Editing a minibinder against a Paracoccus thiocyanatus thioredoxin-like protein

The surface this binder covers runs from a helix with exposed hydrophobic and charged side chains, across a short strand, to loops bearing aromatic rings. It belongs to a thioredoxin-like domain-containing protein from Paracoccus thiocyanatus. All structures and outcomes here are model predictions, not laboratory results.

The target sequence, possibly one domain of the protein, is: MYKFCRQSFRLKQLSGPWFAALLVLLAGSWGAAAAELRLLMFEQPGCIYCARWDAEIAPQYPLTDEGKAAPLRRLQFRDPVPPELELDRPVTFTPTFVLLDGNVEAGRLEGYPGEDFFWPLLARLIAGTETAH

The starting 86-residue minibinder is: VPRRKVESPEDFFELMEEADRIKRRYRGDPERALREIERFLREYGVSFENFWQDVMASRGYDGPFESPEEERRILEEIVERYKRRQ

In silico complex, binder last:
Amino acid sequence: MYKFCRQSFRLKQLSGPWFAALLVLLAGSWGAAAAELRLLMFEQPGCIYCARWDAEIAPQYPLTDEGKAAPLRRLQFRDPVPPELELDRPVTFTPTFVLLDGNVEAGRLEGYPGEDFFWPLLARLIAGTETAH
Amino acid sequence: VPRRKVESPEDFFELMEEADRIKRRYRGDPERALREIERFLREYGVSFENFWQDVMASRGYDGPFESPEEERRILEEIVERYKRRQ
Repeated sequence: MYKFCRQSFRLKQLSGPWFAALLVLLAGSWGAAAAELRLLMFEQPGCIYCARWDAEIAPQYPLTDEGKAAPLRRLQFRDPVPPELELDRPVTFTPTFVLLDGNVEAGRLEGYPGEDFFWPLLARLIAGTETAH
Repeated sequence: VPRRKVESPEDFFELMEEADRIKRRYRGDPERALREIERFLREYGVSFENFWQDVMASRGYDGPFESPEEERRILEEIVERYKRRQ
């Protein structure tokens, strides 16, 4: 009776303690990984592309899946950045949209490329937070 | 090394026009239009974000340019950014 068992092959892969620890970490993070997403919009008076976003996107934003997942917070470009926020780099023009995961920048859109491209670009940023978990 | 280059304002305007043609070709499918524009922009070694920032600069972030000389200066700065990327 030949005893070539794939179970013994699995035990020899050096996967036991390392895989078990990895699986525990993934399971542990499952219950704690509720993202607190927020979309910051850095804006200023007289910003033409900010006004365009306000006309084309703002009325519907809170009604969308994206807007419900990442509620809008507006910041004035000239105001000090709230000190609890951890941005990857300074904001240098408007509009700049920063996706926050908690208080930490998860990604940004620098500028407004029009209605057609705003949505897929924002969806990519939101999806990026899901794969990071 | 990029296969295509921007060496003049006219080259940059052609780049913008081709991106607009791709957008029109895939009207109704903006996610595909974006991917196809990104594929095209890779021939120039530029990301969509950097390209779009250059487009906004070429049109005036805060409104019309004060003079044709200001517009020319901004366009030359854009071309120099592309030359540094190439």

The binder's second helix lies against target Phe117, Pro120, Leu121 and Arg124. Its third helix crosses target Glu110 to Pro113 and, with the following loop, reaches target Phe93 and Tyr49. Edits always refer to the binder, and each trial is compared with the current lead, initially the starting design.

Trial 1 makes E38F, E49I and M56I. Binder Glu38 forms a salt bridge with target Arg124, Glu49 hydrogen-bonds to the target's Glu110 backbone, and Met56 rests on target Tyr49, Phe93 and Gly111. The set is predicted to be very harmful. No reliable binding arrangement emerges, perhaps because two polar links disappear together.

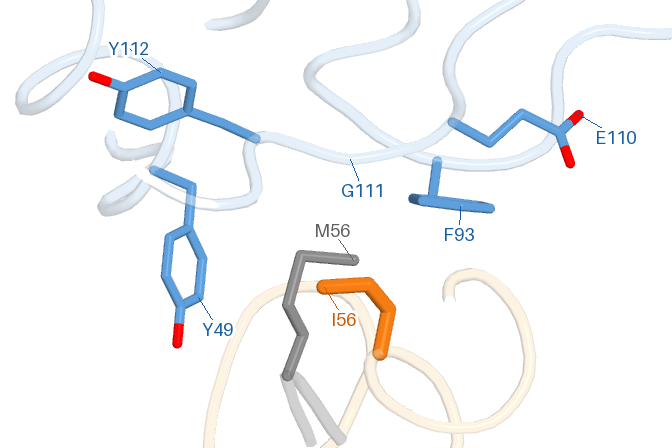
M56I near target Tyr49, Phe93 and Gly111, with the old side chain gray, the new one orange and target residues blue. Throughout, dashed lines are the polar contacts of just the one model drawn; only those that persist from model to model count as bonds in the text.

Trial 2 combines L34Q, E49K and W52Y. Binder Leu34 sits among target Phe117, Pro120, Leu121 and Arg124, Glu49 bonds to target Glu110, and Trp52 covers target Gly111 to Pro113. The modelled interaction gets much weaker, and the binder's placement becomes uncertain. Polar glutamine in a largely hydrophobic patch is one plausible cause.

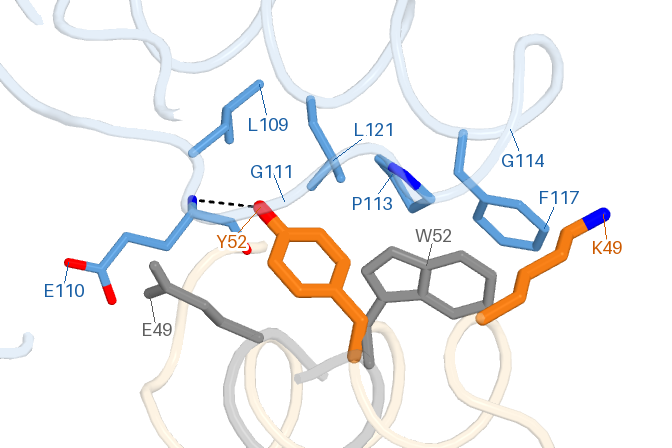
W52Y and E49K beside target Glu110, Gly111 and Pro113.

Trial 3 tries L34Y, W52E and G63W, replacing the same leucine and tryptophan plus a loop glycine that grazes target Ile48. This is expected to hurt badly. The new contacts cannot be trusted, but tyrosine may crowd the target helix, and glutamate may be costly to bury.

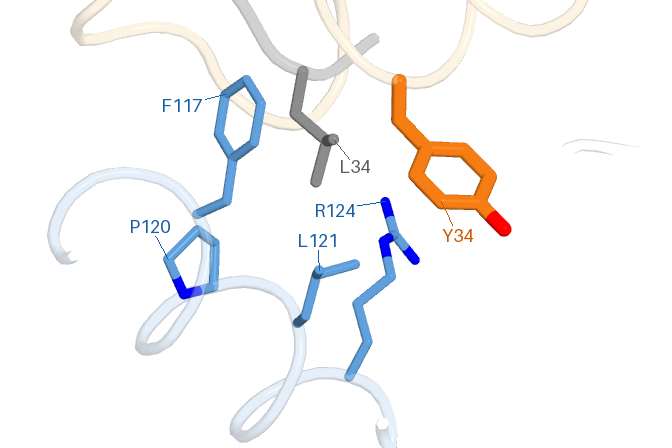
L34Y among target Phe117, Pro120, Leu121 and Arg124.

Trial 4 pairs E38F with G63M, at the bridge to target Arg124 and the light contact with target Ile48. The pair is predicted to be very harmful. Phe38 lies against target Arg124 and Met63 against target Gly46, while binder Lys23, Leu34 and Phe48 each lose some packing. The new contacts apparently cannot repay those losses and the missing charge pair.

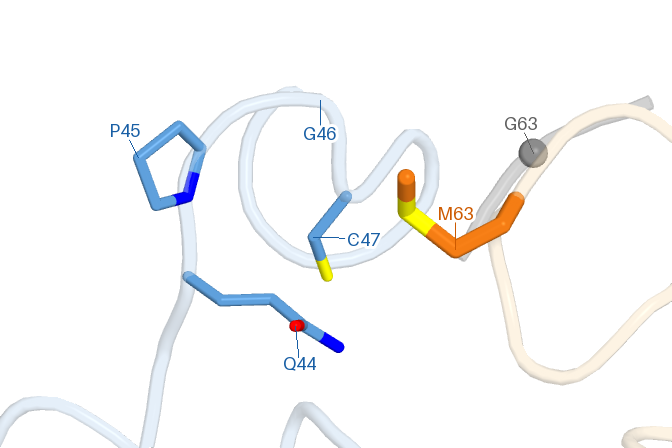
G63M near target Gly46 and Cys47, with the old binder laid onto the new pose.

Trial 5 introduces A33M, R59F and D62P. Binder Ala33 meets target Phe117, Arg59 brushes target Tyr49, and Asp62 skims target Gly46 to Ile48. The modelled interaction weakens sharply, leaving no dependable pose. Methionine may not fit where alanine does, or proline may distort the loop.

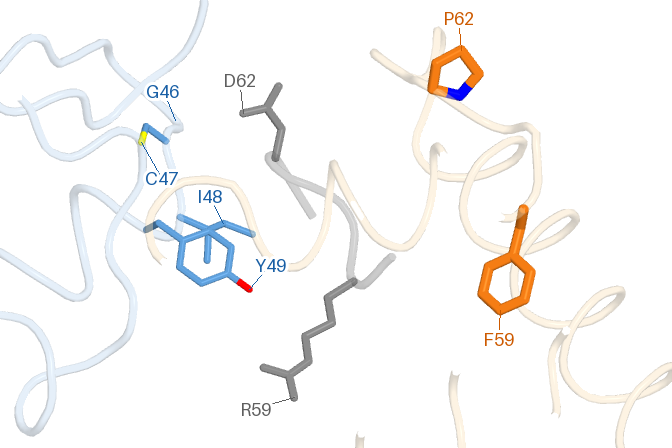
D62P and R59F near target Gly46 to Tyr49, with the variant laid onto the earlier pose.

Trial 6 makes E31R, L34M and D62G. Binder Glu31 just reaches target Pro120, Leu34 lies on the target helix, and Asp62 skirts the target's Gly46 loop. These edits are expected to hurt considerably. Arg31 now presses on target Pro120 and Met34 keeps leucine's partners, though binder Phe48 leaves target Pro113. The contacts do little to explain so large a drop.

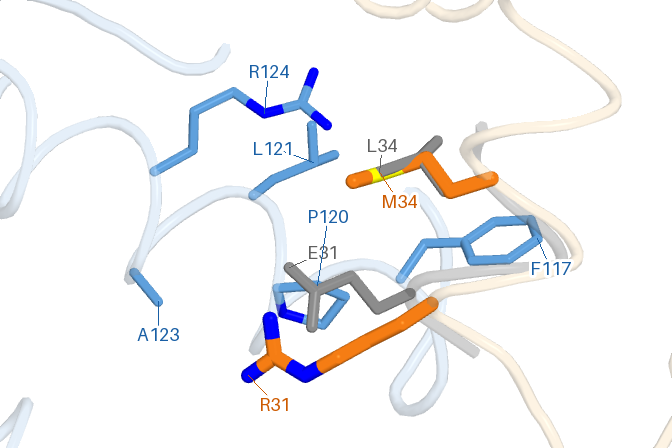
L34M and E31R against target Phe117, Pro120 and Arg124.

Trial 7 tests E49K, M56L and R59M along the third helix, where Glu49 bonds to target Glu110, Met56 spans target Tyr49, Phe93 and Gly111, and Arg59 grazes target Tyr49. The modelled interaction gets weaker. Lys49 lacks the backbone bond and sits near the similarly charged target Arg89, while Leu56 misses target Phe93. Either change could contribute.

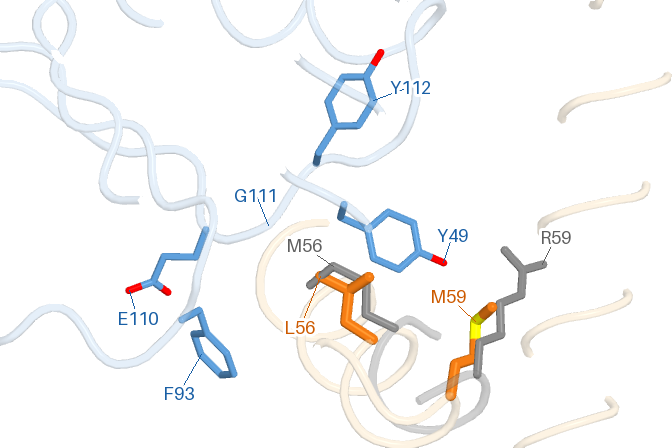
M56L and R59M near target Tyr49, Phe93 and Gly111.

Trial 8 brings P30W, I37V and Y61W, at residues touching target Asp116, Phe117 and Phe93 respectively. The combination is predicted to be helpful, and all three edits enter the current lead. Each new residue keeps the same partner, although binder Met56 loses target Phe93. The larger rings may cover the patch's two ends better, but no edit can be credited alone.

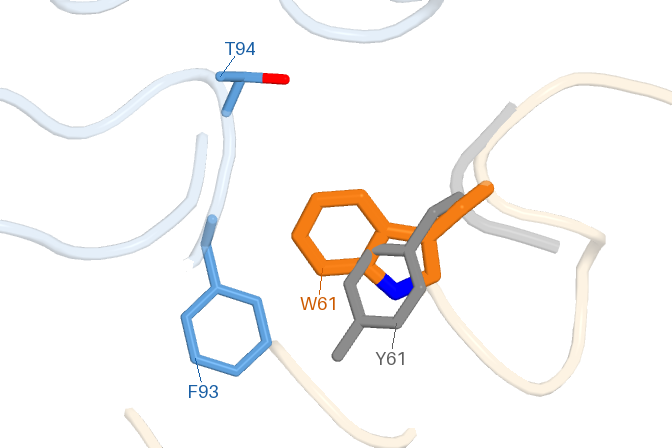
Y61W beside target Phe93 and Thr94.

Trial 9 applies L34A, Q53E and R59V. Binder Leu34 nestles against the target helix, Gln53 touches target Phe93 and hydrogen-bonds to target Glu110, and Arg59 brushes target Tyr49. This is predicted to be very harmful, with no trustworthy placement. Alanine probably leaves a gap, and Glu53 may repel target Glu110.

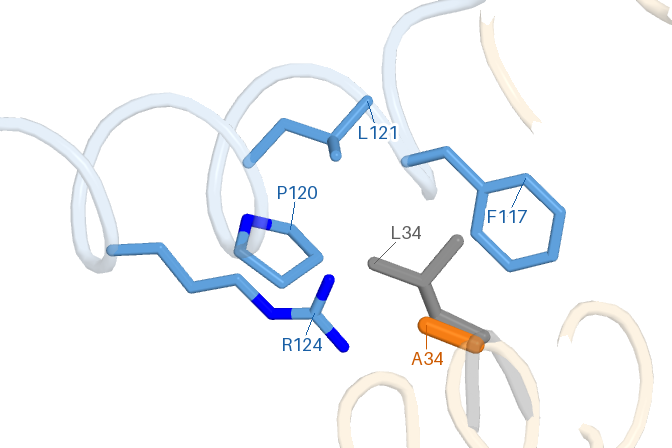
L34A near target Phe117 and Leu121, with the variant laid onto the earlier pose.

Trial 10 makes E31D, E38D and F48W. The two glutamates reach target Pro120 and Arg124 respectively, while Phe48 fits against target Pro113, Phe117 and Leu121. The modelled interaction becomes far weaker and its geometry unclear. Asp38 may be too short for the salt bridge, or tryptophan too bulky for phenylalanine's space.

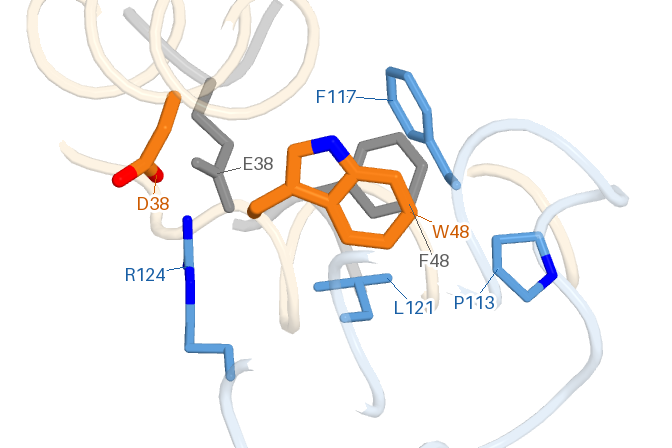
F48W and E38D with target Pro113, Phe117, Leu121 and Arg124.

Trial 11 combines E38I, E49K and M56F. Binder Glu38 pairs with target Arg124, Glu49 lies near target Glu110, and Met56 contacts target Tyr49 and Gly111. The edits are expected to hurt greatly, and the binder finds no convincing position. Any relief of repulsion near target Glu110 seems outweighed, possibly by the lost bridge or the rigid ring.

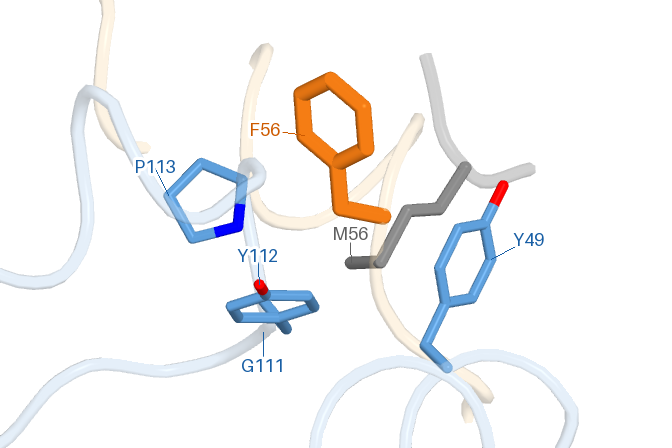
M56F beside target Tyr49, Gly111 and Tyr112.

Trial 12 tries R35Q, V37T and E38H. Binder Arg35 grazes target Arg124, Glu38 bridges to it, and Val37 leans on target Phe117. A much weaker modelled interaction follows, without a reliable pose. Threonine adds a hydroxyl to a hydrophobic contact, and mostly neutral histidine is probably a poor partner for arginine.

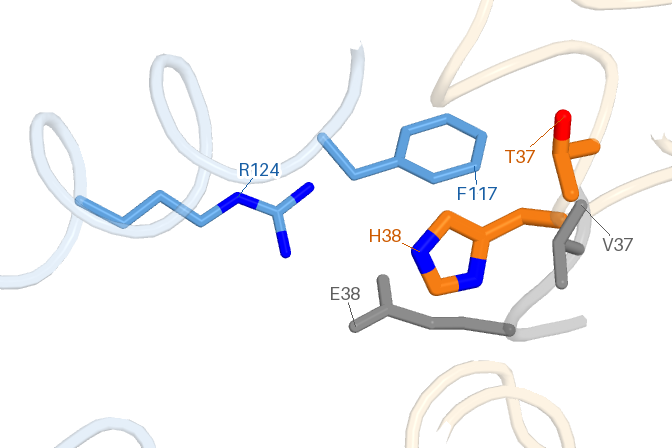
V37T and E38H facing target Phe117 and Arg124.

Trial 13 pairs V37F with G63I, where valine touches target Phe117 and glycine just reaches target Ile48. The pair is predicted to be very harmful. Both new side chains pack against those partners, and binder Trp30 and Trp52 gain contacts, but Ala33 loses target Phe117 and Trp61 loses target Phe93. The extra bulk may shift the binder on these rings.

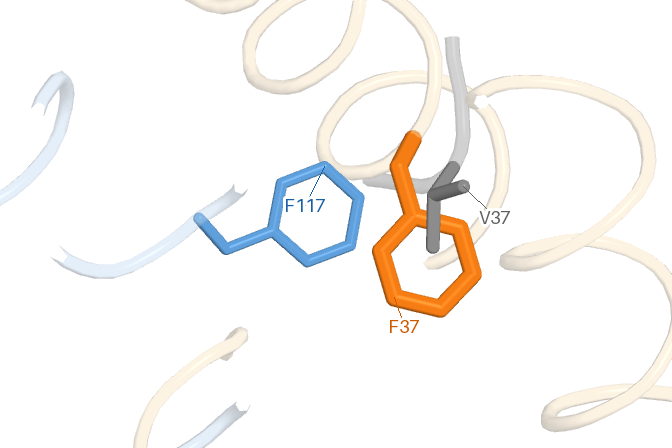
V37F next to target Phe117.

Trial 14 makes W30P, W61Y and D62G. The tryptophans contact target Asp116 and Phe93, and Asp62 skims target Gly46 and Ile48. This is expected to hurt substantially. The restored Pro30 touches target Asp116 and Pro120, and Tyr61 keeps target Phe93, but binder Lys23 loses its salt bridge to target Asp116. That loss may matter, as may a more flexible loop with Gly62.

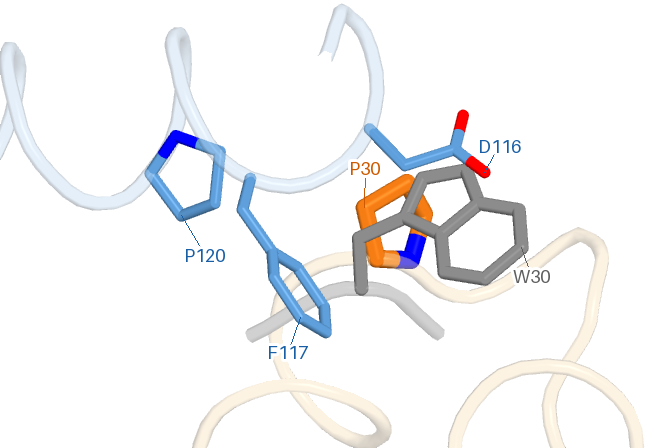
W30P near target Asp116, Phe117 and Pro120.

Trial 15 introduces W30V, R35Y and E38W. Binder Trp30 rests on target Asp116, while Arg35 brushes target Arg124 and Glu38 pairs with it. The modelled interaction gets far weaker, and the pose is unresolved. Shrinking one contact while trading a charge pair for bulky rings may be responsible.

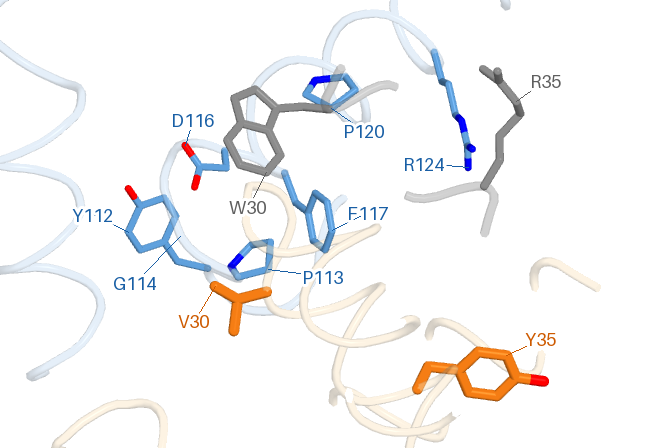
W30V and R35Y near target Asp116 and Arg124, with the variant laid onto the earlier pose.

Trial 16 tests E31D, L34M and M56R. Binder Glu31 grazes target Pro120, Leu34 sits on the same target helix, and Met56 meets target Tyr49 and Gly111. The set is predicted to be very harmful and yields no dependable contacts. Arginine may bury a charge, though L34M, shared with trial 6, is also a suspect.

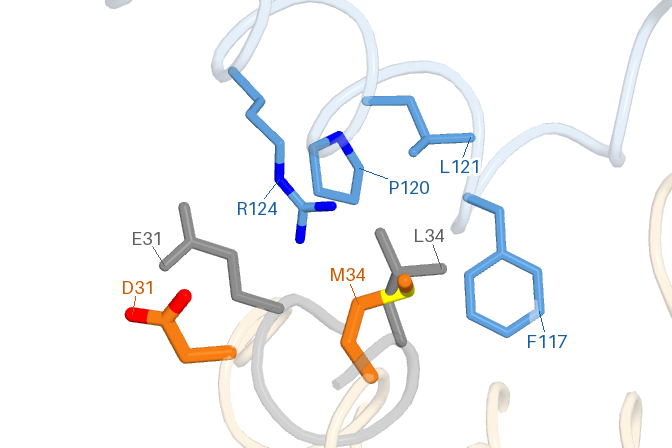
L34M and E31D with target Phe117, Pro120 and Leu121.

Trial 17 applies E31M, R59F and D62F at the rim, where the old residues lightly touch target Pro120, Tyr49, and Gly46 with Ile48, respectively. These edits are expected to hurt badly. Met31 settles on target Pro120 and Phe62 on target Phe93, while Phe59 finds no stable partner. The contacts alone do not explain the result.

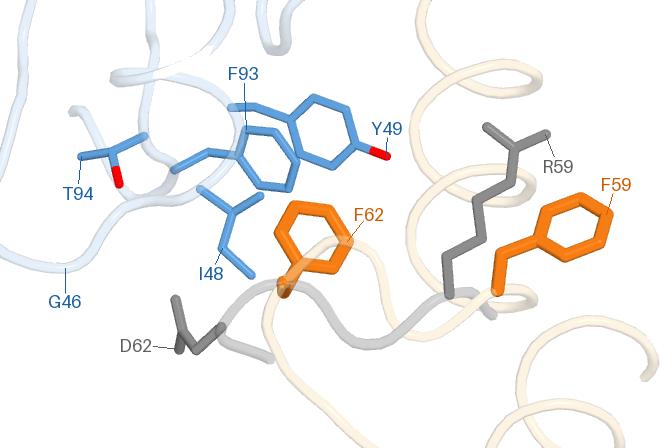
D62F and R59F near target Ile48, Tyr49 and Phe93.

Trial 18 makes V46I in a binder loop and A57I in the third helix. Neither old residue touches the target consistently. The modelled interaction gets stronger, and both edits join the current lead. Ile57 reaches target Phe93, binder Gln53 adds packing on target Glu110, and Met56 gains target Phe93 and Tyr112. Filling space beside target Phe93 is the likely benefit, although Ile46, still without a steady contact, could help indirectly.

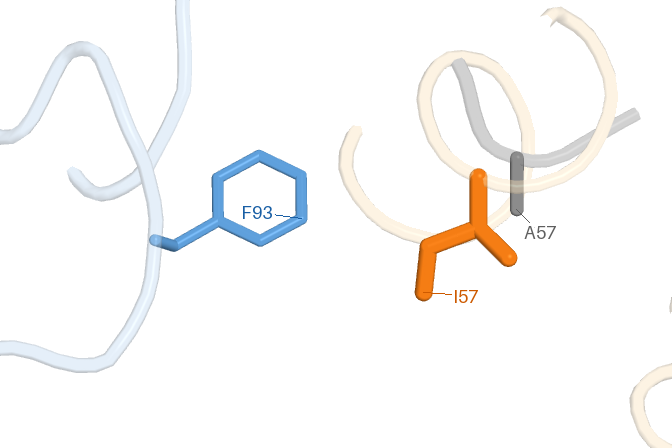
A57I beside target Phe93.

Trial 19 combines E49Q, W52I and Q53L. In the current lead, Glu49 has no lasting target contact. Trp52 covers target Leu109 to Gly111, Pro113 and Leu121, Gln53 touches target Phe93 and Glu110, and both hydrogen-bond to target Glu110. The set is expected to help and is kept. Gln49 packs against target Glu110 and bonds to its backbone, Ile52 covers target Gly111 and Pro113, and Leu53 retains glutamine's packing partners. A neutral amide plausibly takes over tryptophan's backbone bond without bringing two acids together.

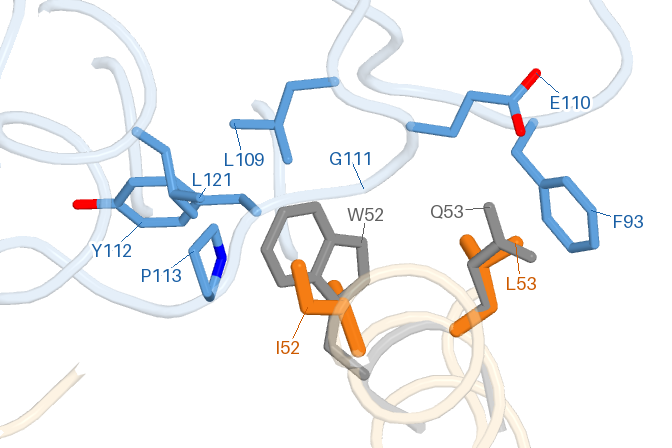
W52I and Q53L with target Phe93, Glu110, Gly111 and Pro113.

The best design therefore carries P30W, I37V, V46I, E49Q, W52I, Q53L, A57I and Y61W, and its modelled interaction is much stronger than the starting one, with a confidently predicted interface.

Its sequence is: VPRRKVESPEDFFELMEEADRIKRRYRGDWERALREVERFLREYGISFQNFILDVMISRGWDGPFESPEEERRILEEIVERYKRRQ

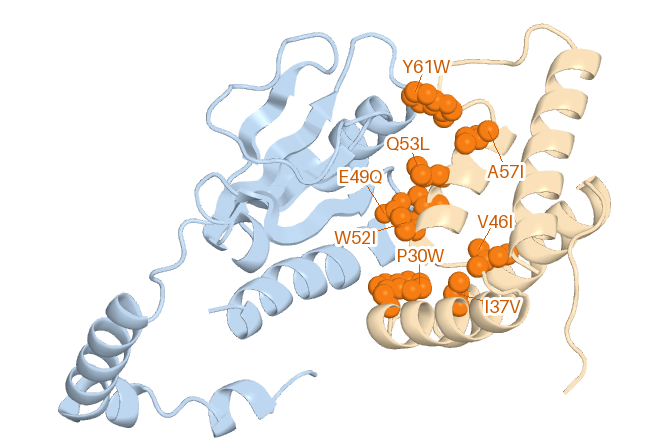
The whole final complex, with the target pale blue, the binder pale orange and side chains that differ from the start as orange spheres.

On the target helix, the predictions favor a closely fitted hydrophobic cluster around Phe117, built from binder Ala33, Leu34, Val37 and Phe48. Salt bridges flank it, from binder Lys23 to target Asp116 and from binder Glu38 to target Arg124, and binder Trp30 also covers target Asp116. Along target Glu110 to Pro113, they favor a neutral hydrogen-bonding side chain at binder position 49 together with aliphatic ones at 52 and 53. Around target Phe93 and Tyr49, they favor nonpolar cover from binder Met56, Ile57 and Trp61.

The changes to avoid are replacing binder Leu34, Glu38 or Met56, enlarging the residues clustered on target Phe117, and adding hydrophobic bulk at binder rim positions 31, 59, 62 and 63. Every trial doing so is predicted to be harmful, although the edits always come in groups, so the blame for any single one remains an inference.